Shaping a minibinder for a basic protein surface

A surface that mixes lysines and arginines with exposed nonpolar side chains poses a double problem: a binder has to cover the greasy patches without leaving the nearby charges stranded from water or a partner. Our target, an adenine nucleotide alpha hydrolase ATP-binding family protein from Spirochaetales, offers such a site to a helical minibinder of 68 residues. All structures and outcomes here are computed predictions, plausible but untested by experiment.

Target sequence: MANRFLRTARADTVVQKLTAKAILERNLIAEGDRILIAASGGKDSTVMAWALSALKPALKRDYELEAIHISSDFCACCKKSALSQQLAGWGIPFTDLFVPVIGRLKEGEKMNCYWCSTQRRTELLKYAVENNFNKIALGHHLDDIIETFFMNMTAKGELSTMPMLLSYRKYPVSLIRPLGYLEEQQIIACAAEKDILKAVCTCPYGINSKRRDMRKRIAEFTGNSGAMKRRMLKALSTGEKALSAEKE

Starting binder: PKKMTRQDIMYDNTKIEFRMMDLSDDLAGVYDEIRWNAGKATPAHLARIADLKAQLAELAARKRANNA

Predicted complex (target, then binder):
């Protein structure tokens, strides 16, 4: 049975409601927060930026938004001007930061997606600390969270995923994933409604085929049920151990 | 006692909707359990459905009252 409060609403309303739900239930945003948006230029991060700006009046708390795009020495994204202009229309200042991802490889090391993501995360965190941001917003959504859960469970034997709130011990910064209750299709629909550019930096090292395969398997397993995926997320958040219990 | 402002009513309706979304997901879960039980609803399933529907109906009425 589909959730009737989601199926009849406009896509932008669905995104706003589920984003607000995540923020309030998971305490992702507090009064006075300075939030750095990781603006990859894809649909997810751009919809996130819009939603966070649109929600300011409704959340009864003040927070500041700025966006950063990390460009690299292997990728030429020609849509940065359009991205900056769109973000400016929502009152979000934009910064582009160059990171020599390939130039940081040691001799004999190969470029891969893990190295790329590590370099971008490191620079994102450094920038946030240096410029007094206490939150970094990442555009991962419910399908990403469920995919990572299954990958960790099957490959590592871990009941873990990307957390919706991750607080660093060494730094006064937390990562937040405010789209964590949204399915990808809901984000796609919202992006279409808002005329959000599908500007994606093309990685010459390819797309992770393991994640694509996992997405297909999860769609089959869940029947694309948003309710089932949200129940899976709820199970992860309880922290209960099903194989170990105390009697009485 | 002071009447709620328009902003307060909008915030309350938002919280009501969050709860209704959760209850609707829970209701879908009970129907999944029935399906896994060869389509046969147990007395516990029926009691849970009745409880969830009653809570949804009450929340819908509160939202309507807020919008009046």
């Amino acid at each position: 049975m589909a959730n009737r409060f989601l199926r009849t609403a406009r896509a932008d309303t669905v995104v706003q409601k589920l984003t607000a739900k995540a923020i309030l239930e998971r305490n992702l945003i507090a009064e006075g927060d300075r939030i750095l948006i990781a603006a990859s230029g894809g649909k997810d991060s751009t919809v996130m930026a819009w939603a966070l700006s649109a929600l300011k009046p409704a959340l009864k708390r003040d927070y500041e938004l700025e966006a950063i795009h990390i460009s690299s020495d292997f990728c030429a994204c020609c849509k940065k001007s359009a991205l900056s202009q769109q973000l400016a229309g929502w009152g979000i200042p934009f910064t582009d930061l160059f990171v020599p991802v390939i130039g940081r490889l040691k001799e004999g090391e190969k470029m891969n997606c893990y190295w790329c993501s590590t370099q971008r995360r490191t620079e994102l965190l450094k920038y946030a600390v240096e410029n007094n941001f206490n939150k970094i917003a990442l555009g991962h959504h419910l399908d990403d969270i469920i995919e990572t859960f299954f990958m960790n469970m099957t490959a590592k034997g871990e009941l873990s995923t990307m957390p919706m709130l991750l607080s660093y011990r060494k730094y006064p910064v937390s990562l937040i994933r405010p789209l964590g209750y949204l399915e990808e299709q809901q984000i796609i629909a919202c992006a279409a409604e808002k005329d959000i550019l599908k500007a994606v930096c093309t990685c010459p090292y390819g797309i992770n085929s393991k994640r694509r395969d996992m997405r297909k398997r999860i769609a089959e397993f869940t029947g694309n049920s948003g309710a089932m995926k949200r129940r899976m997320l709820k199970a992860l958040s309880t922290g209960e151990k099903a194989l170990s219990a105390e009697k009485e | 006692p002071k009447k709620m402002t328009r902003q307060d009513i909008m915030y309350d309706n938002t919280k009501i909707e969050f709860r209704m979304m959760d209850l609707s997901d829970d209701l879908a879960g009970v129907y999944d359990e029935i399906r896994w039980n060869a389509g046969k609803a147990t007395p516990a399933h029926l009691a849970r459905i009745a409880d969830l529907k009653a809570q949804l109906a009450e929340l819908a009425a509160r939202k309507r009252a807020n919008n009046a």

Each step edits the working design, meaning the best binder so far, and is judged against it.

We begin with G29E, and modelled binding moves neither up nor down. Glutamate lies against target R231, which glycine only grazed, but binder D25 loses a backbone hydrogen bond to that arginine and binder D26 its salt bridge to target K234. These changes may cancel, and glycine stays.

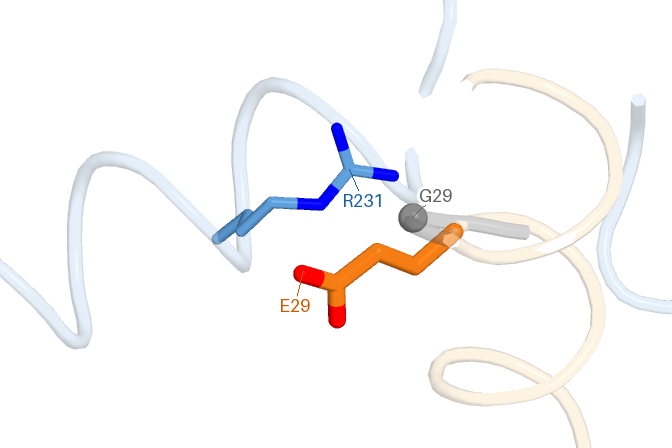
G29E beside target R231, with the old side chain gray, the new one orange and target residues blue. The close-ups each come from a single predicted structure, whose polar contacts are dashed; only those that persist from model to model count as bonds in the text.

With Y11W/F18A, predicted affinity exceeds that of the working design. Tyrosine rested on target K60, while the larger tryptophan also reaches L24 and L59. Alanine keeps the phenylalanine's contact with target K21 but gives up A20 and L24. Binder M10 now meets target P57 and A58, and binder K15 meets target L24. Broader nonpolar burial is a plausible cause, though neither edit can take sole credit. Both are carried forward.

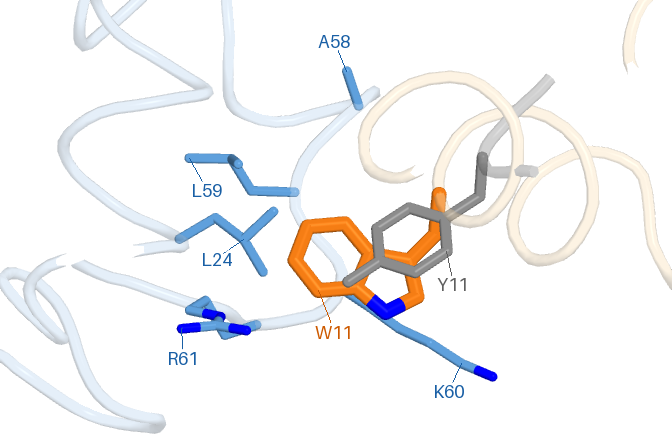
Y11W among target L24, A58, L59, K60 and R61.

A18V/S24D gives computed engagement comparable to the working design. Valine touches target K21 as alanine did, and aspartate settles against target N3, which serine only brushed. Binder T14 gains a hydrogen bond to the backbone of target A58, but binder K15 and M20 let go of target L24 and F5. Neither edit is kept.

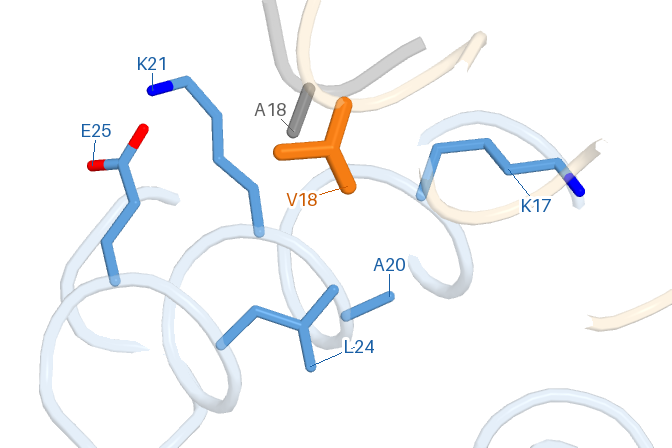
A18V near target A20, K21 and L24.

For E17D, the model suggests better binding. The shorter acid retains the packing on target F5 and K17 and the salt bridge to that lysine, while binder T14 bonds to the backbone of target A58. That bond brought no net gain in the previous step, so the contacts leave the cause uncertain. E17D joins the working design.

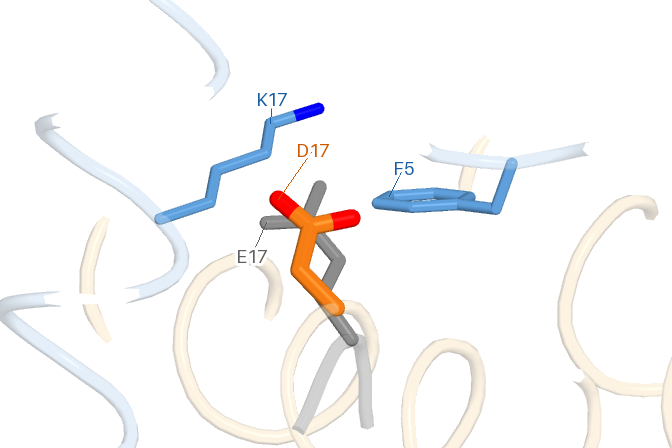
E17D beside target F5 and K17.

Per the model, D22P/K63I probably impairs recognition severely, and we discard it. Binder D22 paired with target K21, close to the like-charged E25, and binder K63, on the second helix, sat near target K17. The variant cannot be placed reliably. Proline may distort the binding helix as well as removing a salt bridge, but the two edits are not separated.

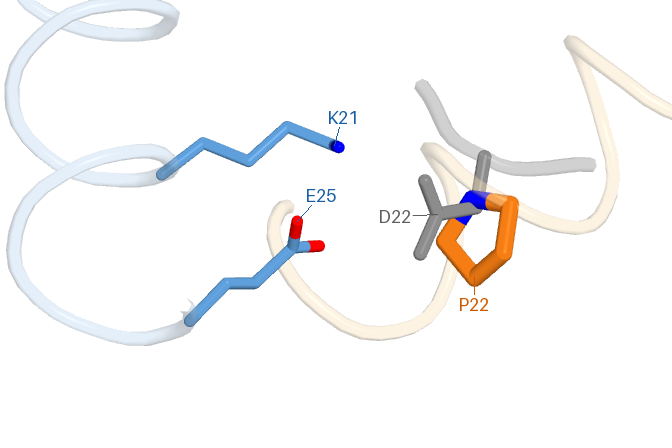
D22P near target K21 and E25, with the variant laid onto the earlier design's pose.

After D25L/Y31L, predicted binding moves sharply downward. Binder D25 hydrogen-bonded to target N3, touched A227 and formed a salt bridge with R230, while binder Y31 lay against target M1. No dependable binding arrangement remains, perhaps because leucine can supply neither of the aspartate's polar interactions. Both edits are dropped.

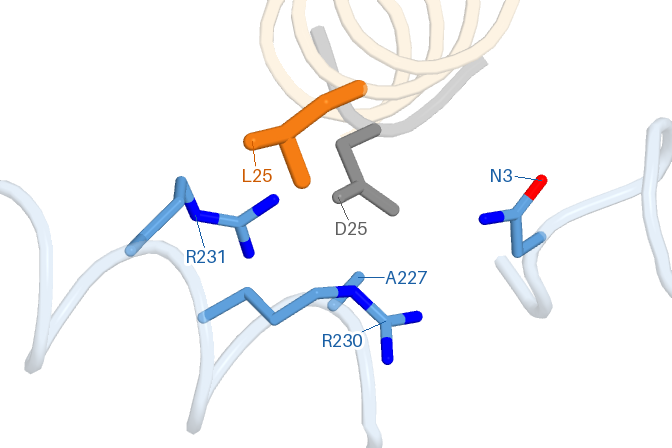
D25L with target N3, A227, R230 and R231.

The affinity expected from G29W/Y31W roughly equals that of the working design, which stands. Binder W29 leans on target R231, and binder W31 takes over the tyrosine's contact with target M1. Binder D32 loses its salt bridge to target R231, possibly offsetting the added packing.

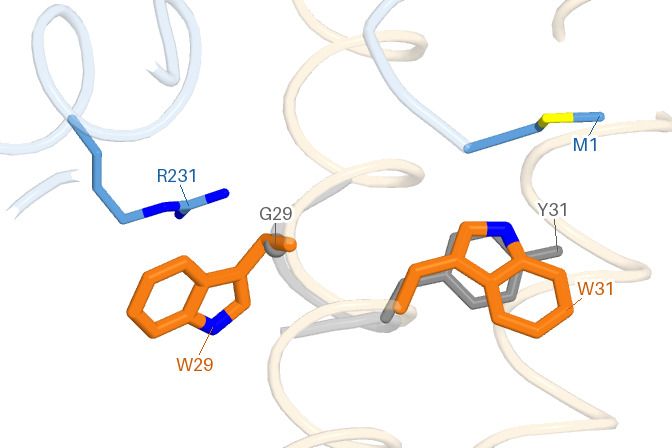
Y31W and G29W beside target M1 and R231.

D25S greatly reduces modelled engagement and is rejected. Serine makes a backbone hydrogen bond with target R231, but the aspartate's contacts with target N3, A227 and R230 vanish, and binder Y31 leaves target M1. This single edit isolates position 25, where polarity alone seems insufficient and the carboxylate's charge and reach probably matter.

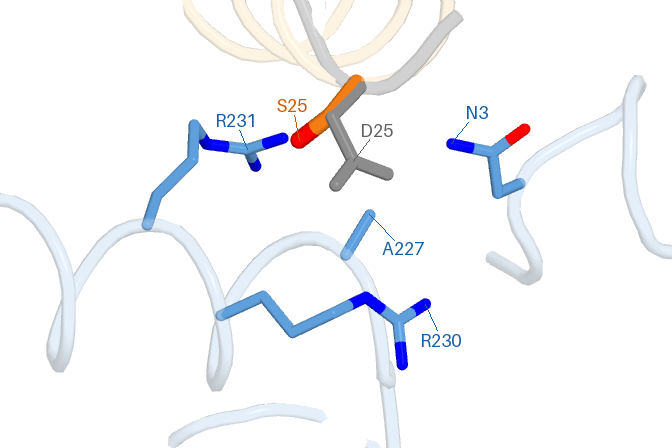
D25S with target N3, A227, R230 and R231.

For D26W, the calculation suggests poorer binding, so aspartate stays. Both side chains merely skim target K234, although binder Y31 again loses target M1. The ring gains no real packing, and removing an acid may weaken attraction to this basic patch.

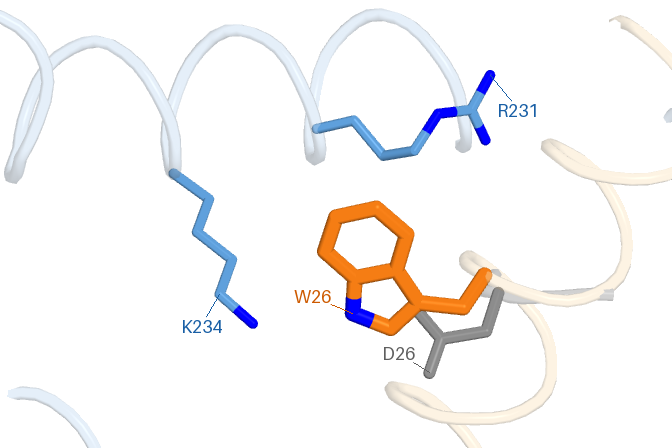
D26W near target R231 and K234.

D8G/R35Q is predicted to impair recognition severely and is set aside. Binder D8 formed a salt bridge with target K60, whereas binder R35 hardly reached target M1. The model finds no trustworthy placement for the variant. The lost ion pair and glycine's tendency to loosen helices are reasonable suspects, though R35Q may contribute.

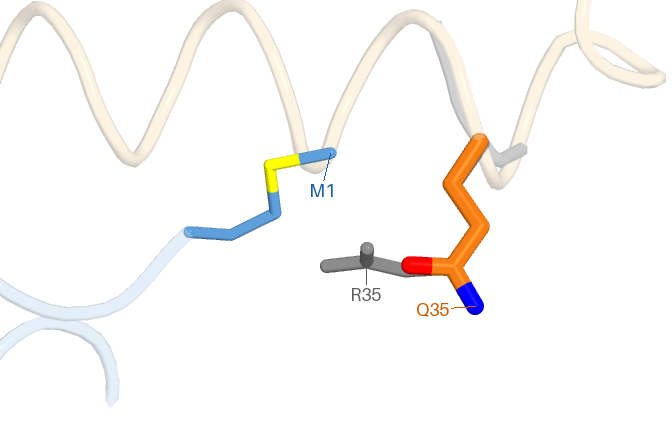
R35Q near target M1, with the variant laid onto the earlier design's pose.

After M20L/Y31W, computed binding stays about level, and the working design is unchanged. Leucine replaces methionine against target F5, and tryptophan replaces tyrosine against target M1. Both contacts appear to accept some variation in hydrophobic shape.

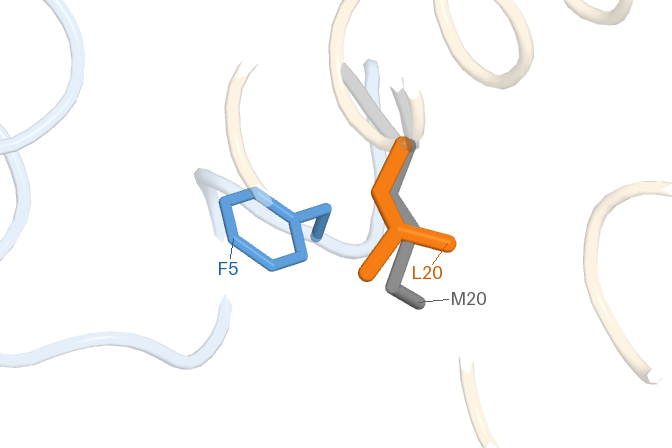
M20L beside target F5.

The predicted affinity of D17W/Y31I trails that of the working design, so neither edit is adopted. Tryptophan spreads over target L6, K17, L18 and K21, but forfeits the aspartate's salt bridge and its contact with target F5. Isoleucine fails to hold target M1 as tyrosine did. Binder T14 also loses its hydrogen bond, and binder M21 its contact with target K17. The new packing apparently cannot repay these losses.

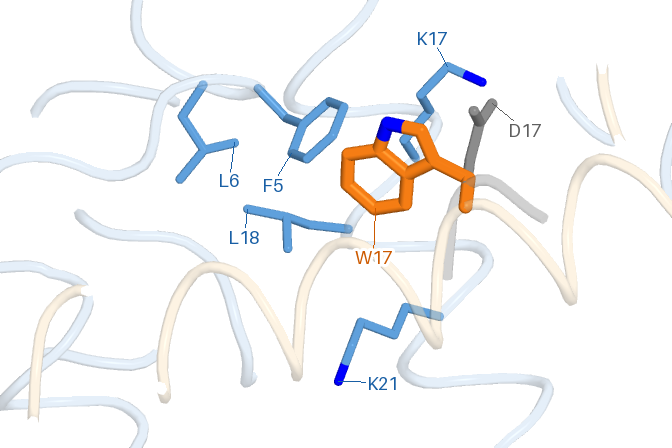
D17W among target F5, L6, K17, L18 and K21.

A18Q leaves expected engagement far below that of the working design and is discarded. Alanine sat against target K21, and with glutamine no reliable complex emerges. Size alone is an unlikely explanation, since phenylalanine fitted here in the starting binder. A polar amide may be costly to bury beside target A20, L24 and the hydrocarbon stem of K21.

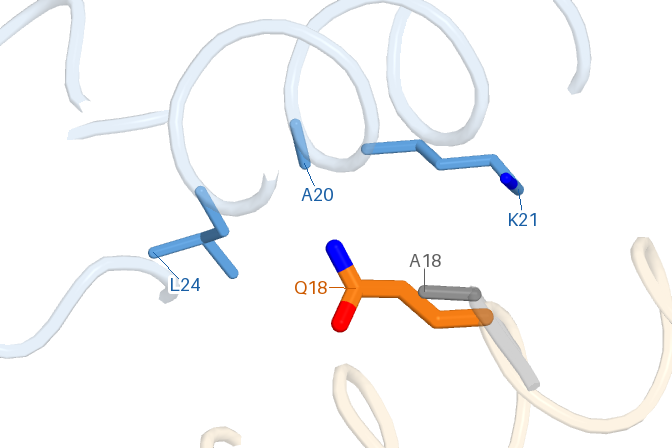
A18Q near target A20, K21 and L24.

For A18V/M21I, the model suggests better binding, and both edits enter the working design. Valine adds target A20 to the alanine's contact with K21. Isoleucine keeps the methionine's backbone hydrogen bond to target N3 and its packing on target F5, L6, K17, L18 and K21. With the same neighbours, any benefit from isoleucine might reflect a snugger fit or less flexibility lost on binding.

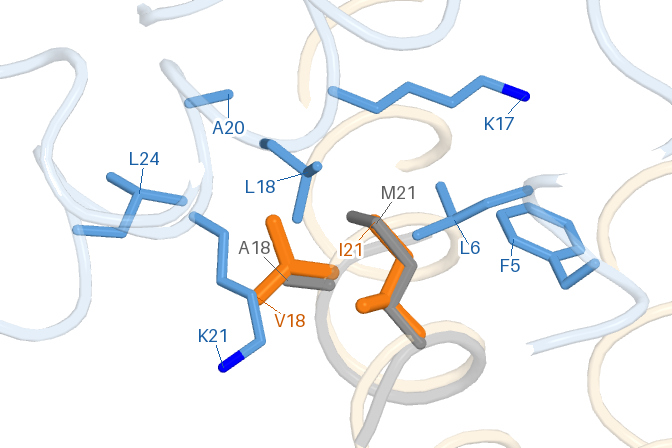
M21I and A18V among target F5, L6, K17, L18, A20, K21 and L24.

Per the model, V18A probably leaves recognition intact, so valine stays. Alanine holds target K21 but releases A20, while binder Q7 meets target K60 and binder D25 gains a backbone hydrogen bond to target R231. Because undoing the valine makes little difference, M21I likely supplied most of the preceding gain.

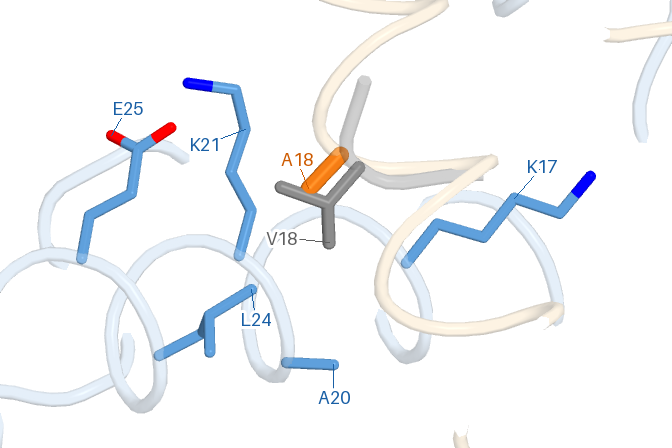
V18A near target A20, K21 and L24.

After D25L/D32A, modelled binding moves downward, and the pair is dropped. Binder D25 engaged target N3, A227 and R230, and binder D32 bonded to the backbone of target M1 and paired with R231. The binder now sits differently, with leucine against target Q16 and K17 and alanine lacking a steady partner. The two acids together may help fix the helix's position.

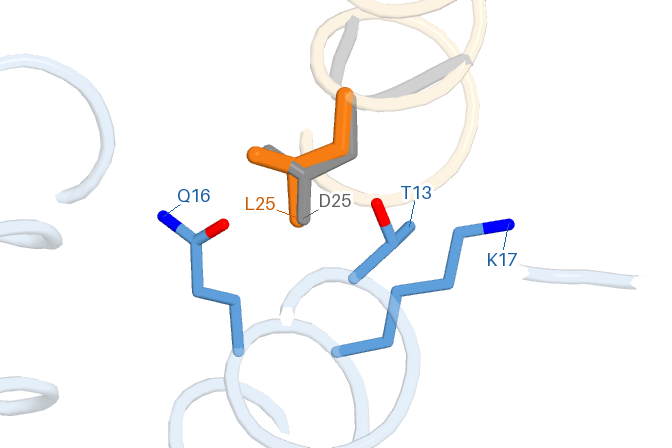
D25L near target T13, Q16 and K17, with the old binder laid onto the new pose.

The best design of the series carries Y11W/E17D/F18V/M21I. It is predicted to bind far better than the start, with a confidently modelled interface.

Its sequence: PKKMTRQDIMWDNTKIDVRMIDLSDDLAGVYDEIRWNAGKATPAHLARIADLKAQLAELAARKRANNA

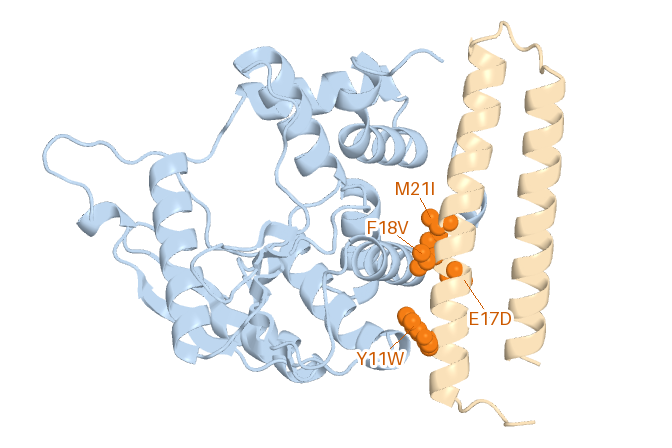
The whole final complex, with the target pale blue, the binder pale orange and side chains that differ from the start as orange spheres.

For this target, the predictions favor one helix that combines nonpolar packing with well-placed acids. On the binder, they favor isoleucine at 21 against the patch around target F5, L6 and L18, and tryptophan at 11 against target L24, L59 and K60, together with a small nonpolar residue, alanine or valine, at 18. Position 20 accepts methionine or leucine, and an aromatic ring at 31 suits target M1. Binder aspartates at 8, 17, 22, 25 and 32 pair with target K60, K17, K21, R230 and R231 respectively, and the evidence for needing the acid is clearest at 25.

The predictions argue against serine at binder position 25, glutamine at 18 and tryptophan at 26. Paired edits also warn, less directly, against proline or glycine in place of the helix's salt-bridging acids, greasy replacements at 17 or 25, and loss of the ring at 31.